The target was a tetratricopeptide repeat protein from Campylobacter.

Target sequence: MQKDLMSCYAGFGDTLYKMGDFNGAYVKHAVAFGICEEVFGTDGVNLLRAKYYALMAGDLAGLGNKKEALQNYEKALKIANKILEKNGDKHAKSLKAELESKIKEL

Starting nanobody, numbered sequentially along the chain: EVQLVESGGGVVQPGGSLRLSCAASGFTVSSKYMEWVRQAPGKGPEWVSSIVGSIGETLYADSVKGRFTISRDNSKNTLYLQMNSLRPEDTALYYCARGVPIRGYDFDDDDYYSSQGTLVTVSS

In silico complex, binder last:
């Protein structure tokens, strides 16, 4: 139930992003992030938290808010790096590569 | 096992109508983000419409607003796309999907699953 609702808000946000509604996307991704923290806690090694920081960063970049976008990308990168140091997780590697690309494009 | 099986494609004249169906098994359609996507020959995938799980909100691409309606029947665990006032530019392979193709952020939970597709041809 909560995980499904989280995924629905994430999808809602991504669809709004594709439509160019970056503010709406940010709001929906922030709701999904809040559910993520409620379900999984605020542990700094949660890859899903990193995903939502990255989504919100993209929304902020779409709004032209480069400083806040960078802050959120950096939060996602910290989590991804921590996971990589721990176990070399392939999803963390993929996320890190995408984040570095997005930061370069800012 | 998750499965999505679509049907209802075919050849129709401009101005005509078709209803696409997407029967799901292995999960409950009404709790998931569900979408229709189309791919015209030689083009990349184009998002068409979505229905947002238990929230129930529906979303449409500008190109189909007012002509297409997404719906679902929970008793049959089936997603639908009613397509009215069809145009030649609606010609494409249509497929249904569960989840969201979030760019570069692929994770373990059933993020995205799509059907094989059904061809819709709008032609005189």
């Amino acid at each position: 139930m909560q995980k499904d609702l989280m995924s629905c808000y994430a999808g809602f946000g991504d669809t709004l992003y594709k439509m160019g509604d970056f503010n709406g996307a940010y709001v929906k991704h922030a709701v999904a992030f809040g559910i993520c923290e409620e379900v999984f806690g605020t542990d700094g090694v949660n890859l899903l938290r990193a995903k939502y920081y990255a989504l919100m960063a993209g929304d902020l970049a779409g709004l032209g808010n480069k400083k806040e976008a960078l802050q959120n990308y950096e939060k996602a990168l910290k989590i991804a790096n921590k996971i990589l140091e721990k176990n070399g997780d392939k999803h963390a590697k993929s996320l890190k590569a995408e984040l570095e690309s997005k930061i370069k494009e800012l | 096992e998750v499965q999505l099986v679509e049907s209802g494609g075919g050849v129709v004249q401009p101005g005509g109508s078709l209803r696409l169906s997407c029967a799901a098994s292995g999960f409950t359609v009404s709790s998931k983000y569900m979408e229709w996507v189309r791919q015209a020959p030689g083009k990349g995938p184009e998002w068409v419409s979505s229905i947002v799980g238990s929230i129930g909100e529906t979303l449409y691409a500008d190109s189909v607003k007012g002509r297409f309606t997404i719906s679902r029947d929970n008793s049959k665990n089936t997603l639908y796309l009613q397509m009215n006032s069809l145009r030649p530019e609606d010609t494409a392979l249509y497929y249904c999907a569960r989840g969201v193709p979030i760019r570069g952020y692929d994770f373990d939970d059933d993020d995205y699953y799509s059907s094989q597709g059904t061809l819709v041809t709008v032609s005189s």

All structures and binding outcomes here were predicted by a model, not measured.

## Variant 1

The binder's swaps were glutamate 57 to aspartate, arginine 103 to serine and aspartate 109 to glutamate. The old residues had touched target Phe12, Tyr17 and Lys3 respectively, the last through a salt bridge. Predicted target engagement fell sharply relative to the parent sequence, here the starting nanobody. No reliable pose emerged to explain why, and the swaps were dropped.

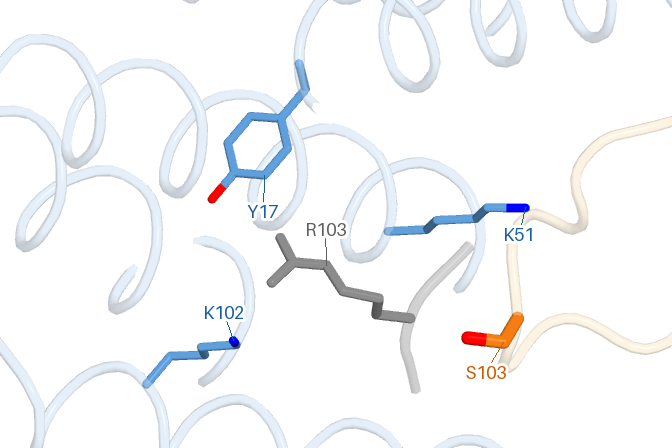
Arginine 103 (gray) to serine (orange), overlaid on the parent pose near target Tyr17, Lys51 and Lys102 (blue). Each close-up shows one of several predicted models, with close polar atoms joined by dashes; the discussion ignores those that don't recur across predictions.

## Variant 2

Valine 52 to methionine came with valine 100 to isoleucine. Binder Val52 had rested on target Cys8 and Phe12, and Val100 on target Gly11 and Asp14. The model said the pair greatly weakened the interface, so neither was kept. The binder's placement became uncertain; these larger side chains may have fitted the helix poorly.

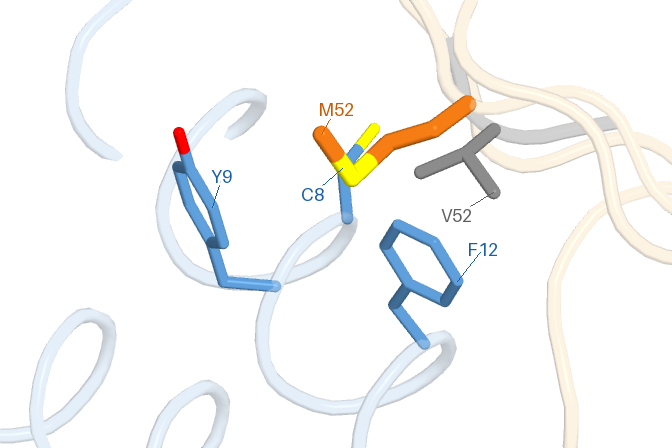
Valine 52 to methionine, beside target Cys8, Tyr9 and Phe12.

## Variant 3

This variant combined valine 52 to phenylalanine, isoleucine 102 to methionine and tyrosine 105 to phenylalanine. On the target, the valine had touched Cys8 and Phe12, the isoleucine Ala10 and Leu55, and the tyrosine Lys51, Ala54, Leu55, Leu95 and Glu98. The predicted effect on binding was an improvement, and this became the parent sequence.

Binder Phe52 covered target Gly11, Phe12 and Thr15. Met102 made a backbone hydrogen bond to target Asp14 and met target Leu48, Lys51, Tyr52 and Leu55. Phe105 retained only target Lys51, and binder Tyr33 lost its hydrogen bond to target Thr15. Glycine leaves room on a helix surface, which plausibly suited the ring at 52, though no swap was isolated.

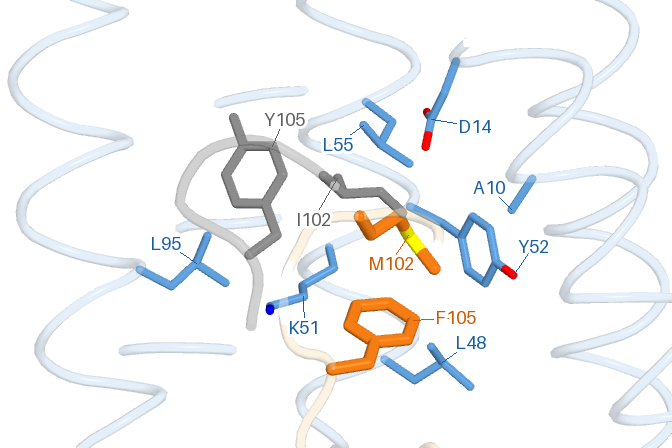
Isoleucine 102 to methionine and tyrosine 105 to phenylalanine, near target Asp14, Lys51 and Leu55.

## Variant 4

Lysine 32 to tyrosine accompanied phenylalanine 52 to methionine. The lysine had formed a salt bridge with target Asp4, while the ring had covered target Gly11, Phe12 and Thr15. Computed engagement dropped far below that of the parent sequence, which stayed. Without a dependable pose, losing the charge and the ring was only a plausible explanation.

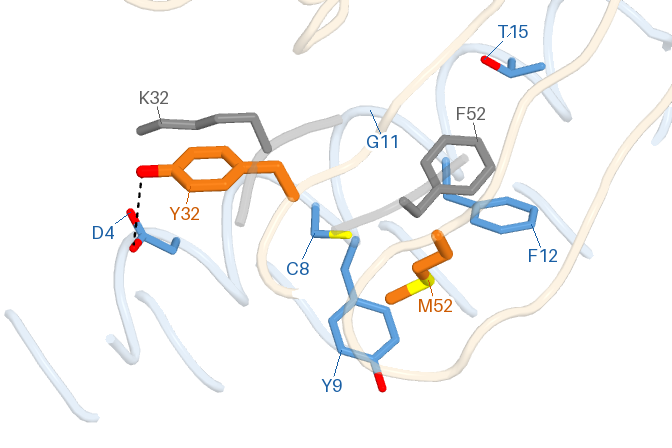
Phenylalanine 52 to methionine and lysine 32 to tyrosine, near target Asp4, Gly11 and Phe12.

## Variant 5

Lysine 32 to tyrosine and phenylalanine 52 to methionine returned with isoleucine 55 to glutamate. Binder Ile55 had lain against target Cys8, Tyr9 and Phe12. The model indicated a much weaker interface, and the set was discarded. The pose was unresolved. A carboxylate probably suited that nonpolar patch poorly, but the other swaps had already been costly without it.

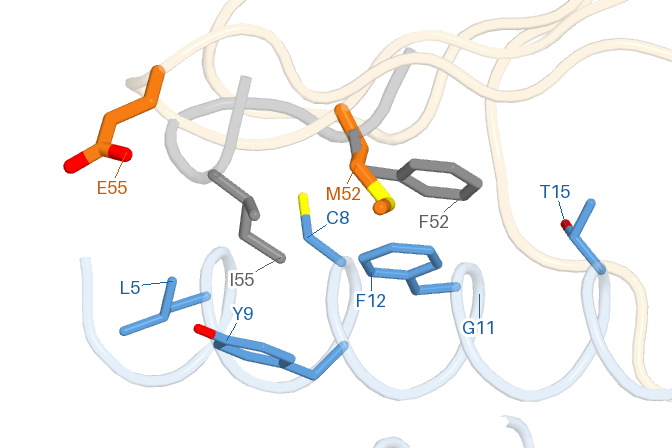
Phenylalanine 52 to methionine and isoleucine 55 to glutamate, overlaid on the parent pose near target Cys8, Tyr9 and Phe12.

## Variant 6

The swaps were glutamate 57 to methionine, phenylalanine 105 to aspartate and aspartate 106 to valine. Binder Glu57 had touched target Phe12, Phe105 target Lys51, and Asp106 nothing consistently. The expected effect on binding was a large reduction, leaving the parent sequence unchanged. The binder could not be placed reliably; replacing a packing ring with a charge may have contributed.

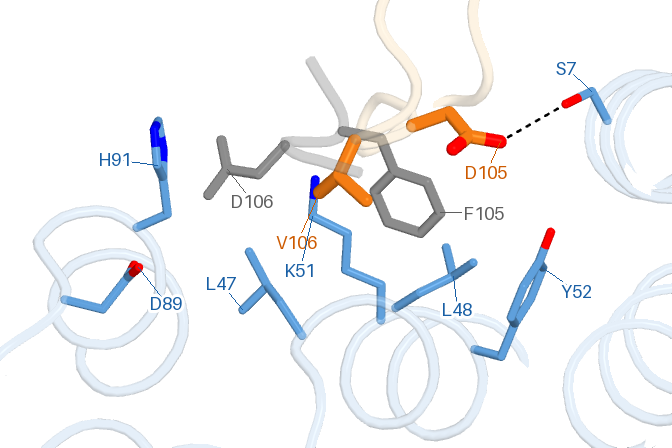
Aspartate 106 to valine and phenylalanine 105 to aspartate, near target Leu47, Leu48 and Lys51.

## Variant 7

Lysine 32 to histidine was paired with tyrosine 33 to threonine. The lysine had bridged to target Asp4, and the tyrosine had contacted target Cys8 and Gly11. Modelled engagement was greatly reduced, so the parent sequence stood. Both new residues only grazed the target, and binder Met102 lost its hydrogen bond to target Asp14. The shorter side chains probably lacked reach, and histidine is usually uncharged.

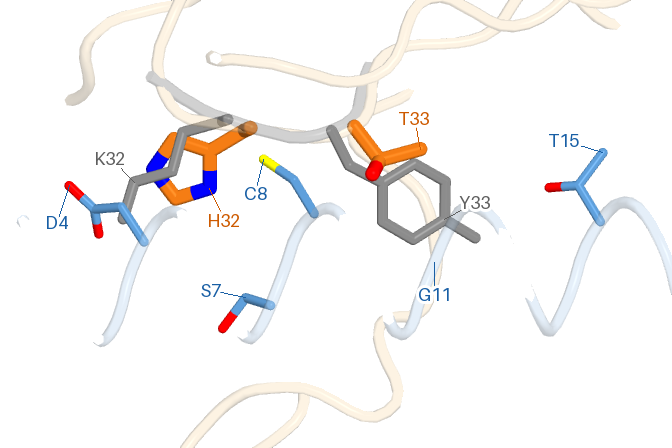
Tyrosine 33 to threonine and lysine 32 to histidine, near target Asp4, Cys8 and Gly11.

## Variant 8

This variant carried isoleucine 55 to tyrosine, glutamate 57 to phenylalanine and methionine 102 to tyrosine. The first two positions had shared target Phe12, while the methionine had spanned target Asp14 and the Leu48 to Leu55 stretch. According to the model, the swaps severely weakened the interface, and none was retained. No trustworthy pose remained, but the added rings may have crowded the site.

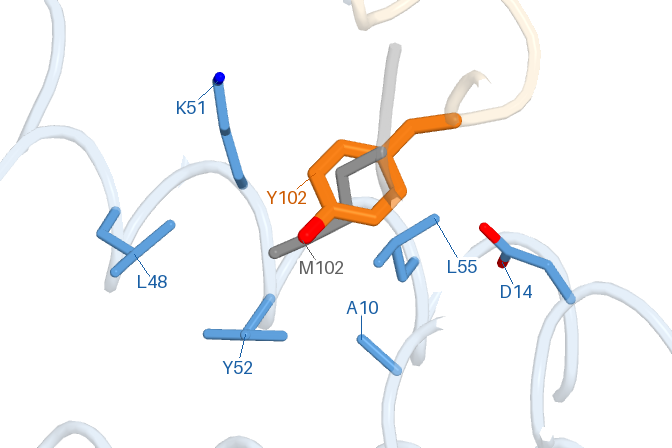
Methionine 102 to tyrosine, near target Asp14, Tyr52 and Leu55.

## Variant 9

Arginine 103 to histidine and aspartate 108 to glycine changed binder residues that had no persistent target contact. Judged against the parent sequence, predicted binding improved, and both were carried forward.

His103 settled against target Leu48, Lys51, Tyr52 and Leu55, with a hydrogen bond to Tyr52 and a backbone hydrogen bond to Lys51. It took over packing from binder Met102, while binder Phe105 reached target Leu47 and Phe107 reached target Phe40. A compact ring able to both pack and hydrogen-bond likely suited this patch. Gly108 made no lasting contact but might have helped the loop rearrange.

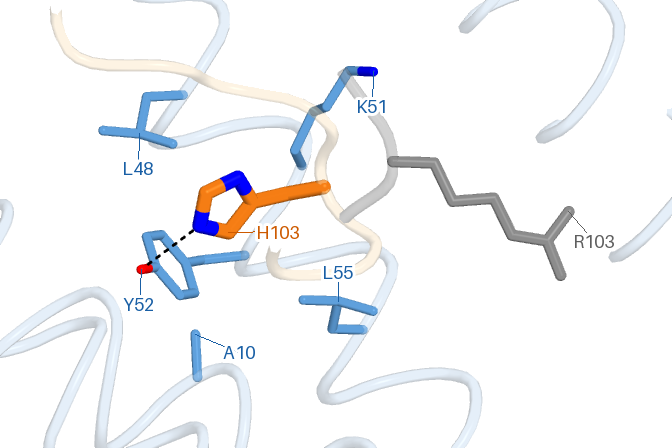
Arginine 103 to histidine, with the old binder overlaid on the new pose, near target Leu48, Lys51 and Tyr52.

## Variant 10

The swaps were serine 50 to threonine, leucine 59 to glutamate and aspartate 110 to asparagine. The serine had brushed target Thr15, the leucine had covered target Phe12, Thr15, Leu16 and Met19, and the aspartate had no regular partner. Predicted engagement was much lower, and the parent sequence was kept. Glu59 held only target Phe12 and Thr15, Thr50 and Asn110 made no stable contact, and binder Phe105 lost target Leu47 and Lys51. Charge on a hydrophobic patch was the likeliest cause.

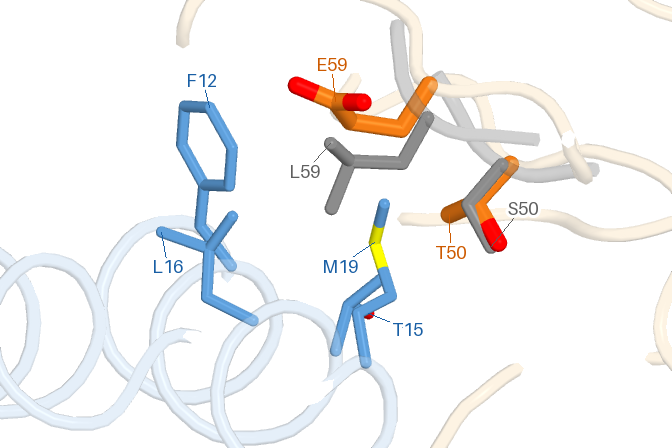
Leucine 59 to glutamate and serine 50 to threonine, near target Phe12, Thr15, Leu16 and Met19.

## Variant 11

Phenylalanine 52 to serine came with phenylalanine 105 to tyrosine. The first ring had covered target Gly11, Phe12 and Thr15, the second target Leu47, Leu48 and Lys51. The model reported a far weaker interface, and the pair was set aside. No clear pose formed, perhaps because serine was too small to replace the ring's packing.

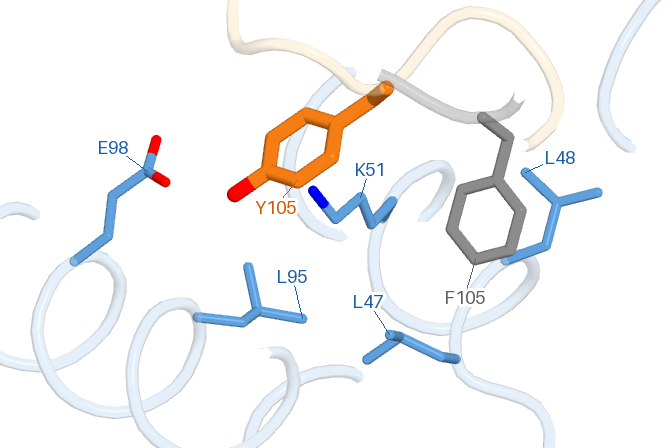
Phenylalanine 105 to tyrosine, overlaid on the parent pose near target Leu47, Leu48 and Lys51.

## Variant 12

This variant combined phenylalanine 52 to methionine, methionine 102 to isoleucine and phenylalanine 105 to leucine. The old residues had sat at target Phe12, Asp14 and Leu48 respectively, among other contacts. The computed effect on binding was a steep reduction, so the parent sequence remained. The geometry was uncertain. Methionine at 52 again accompanied a loss, though it was never tested alone.

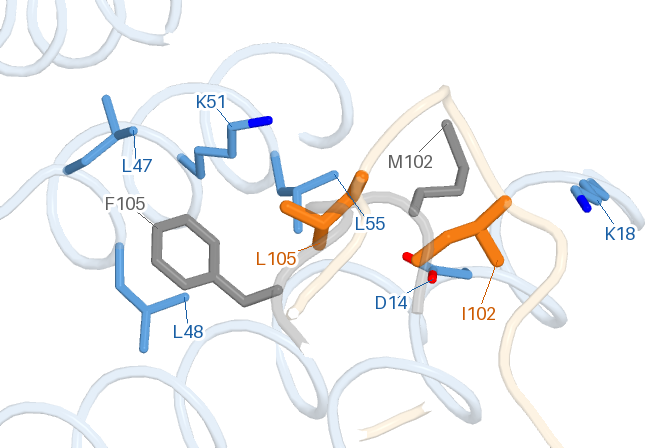
Phenylalanine 105 to leucine and methionine 102 to isoleucine, overlaid on the parent pose near target Asp14, Leu48 and Lys51.

## Variant 13

The swaps were serine 31 to isoleucine, glycine 99 to asparagine and phenylalanine 105 to tyrosine. The serine had skimmed target Asp4 and Cys8, the glycine had no consistent contact, and the ring had touched target Leu47, Leu48 and Lys51. Predicted engagement improved, making this the parent sequence.

Ile31 stayed peripheral, Asn99 found no partner, and Tyr105 kept target Leu47 and Leu48. Binder Tyr33 left target Cys8 but regained its hydrogen bond to target Thr15. The swapped residues' contacts did not explain the gain, although tolerance of Tyr105 pointed to Ser52 as the liability in variant 11.

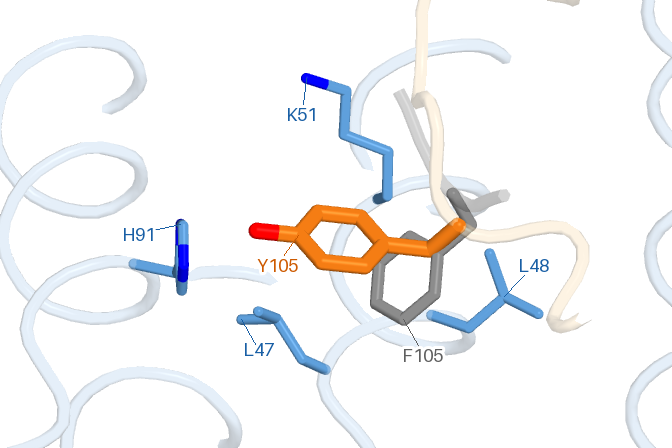
Phenylalanine 105 to tyrosine, near target Leu47, Leu48 and Lys51.

## Variant 14

Lysine 32 to arginine joined tyrosine 33 to leucine and phenylalanine 107 to leucine. On the target, the lysine had paired with Asp4, the tyrosine had met Gly11 and Thr15, and the phenylalanine Lys3 and Phe40. The model said the swaps substantially weakened the interface, and they were dropped. Arg32 only brushed target Cys8, Leu33 kept target Gly11, and Leu107 traded target Phe40 for Leu48. The lost salt bridge and hydrogen bond probably mattered; keeping a positive charge did not preserve the bridge.

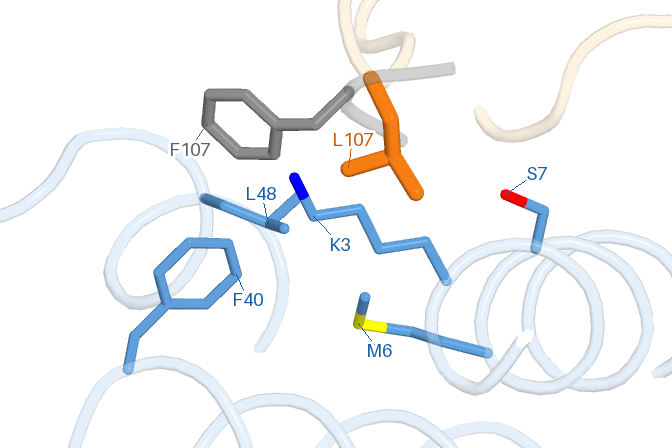
Phenylalanine 107 to leucine, near target Lys3, Phe40 and Leu48.

## Variant 15

The swaps were phenylalanine 52 to tyrosine, isoleucine 55 to valine and tyrosine 105 to arginine. The first two residues had packed around target Phe12, the third against target Leu47 and Leu48. The expected effect on binding was a large reduction from the parent sequence, which stayed. No convincing pose distinguished among possible causes: an added hydroxyl, a shortened side chain or a charge beside leucines.

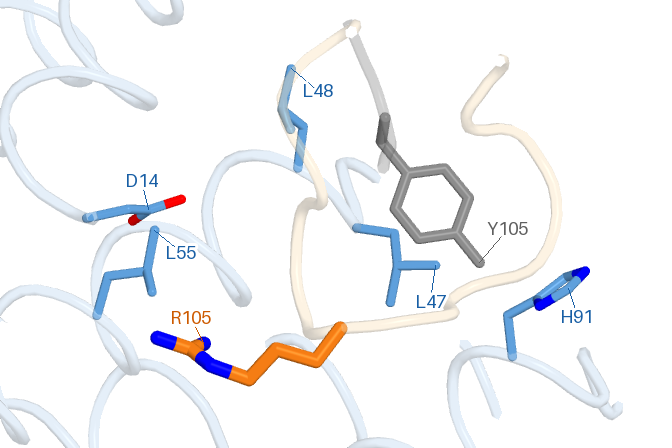
Tyrosine 105 to arginine, overlaid on the parent pose near target Leu47 and Leu48.

## Variant 16

This variant carried glutamate 57 to tyrosine, leucine 59 to tyrosine and phenylalanine 107 to glutamate. On the target, the glutamate had touched Phe12, the leucine the Phe12 to Met19 patch, and the phenylalanine Lys3 and Phe40. Modelled engagement fell heavily, and the swaps were not adopted. Placement was unreliable, leaving crowding and lost hydrophobic packing as conjectures.

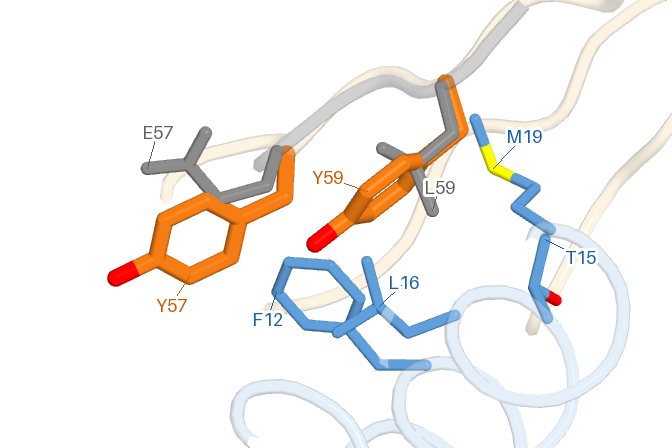
Leucine 59 to tyrosine and glutamate 57 to tyrosine, overlaid on the parent pose near target Phe12, Leu16 and Met19.

## What the predictions favored

Variant 13 was best overall, with a confidently modelled interface and far better predicted binding than the start. It differed by Ile31, Phe52, Asn99, Met102, His103 and Gly108.

Final sequence: EVQLVESGGGVVQPGGSLRLSCAASGFTVSIKYMEWVRQAPGKGPEWVSSIFGSIGETLYADSVKGRFTISRDNSKNTLYLQMNSLRPEDTALYYCARNVPMHGYDFGDDDYYSSQGTLVTVSS

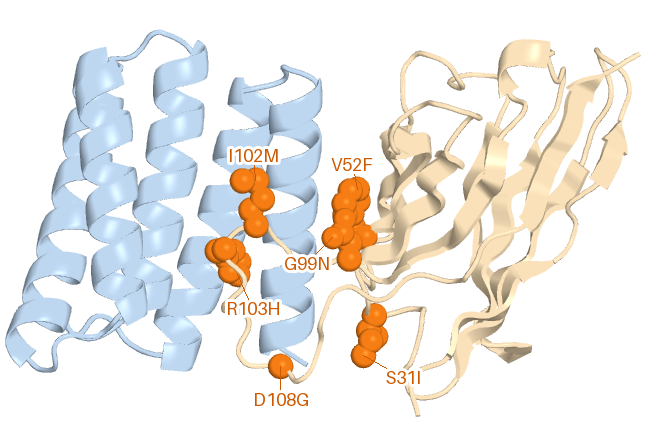
The final complex, with the target pale blue, the binder pale orange and changed side chains as orange spheres.

The predictions favored hydrophobic cover of the target helix from Cys8 to Met19, supplied by binder Trp47, Phe52, Ile55 and Leu59. They also favored binder rings at 105 and 107, against target Leu47, Leu48 and Phe40. The polar anchors were binder Lys32 to target Asp4, Tyr33 to target Thr15, Met102 by a backbone bond to target Asp14, and His103 to target Tyr52.

Because swaps always came in groups, the cautions remained inferences. The predictions disfavored binders that replaced Lys32 or Tyr33, put methionine, serine or tyrosine at 52, changed Glu57, or introduced charge at 55, 59, 105 or 107.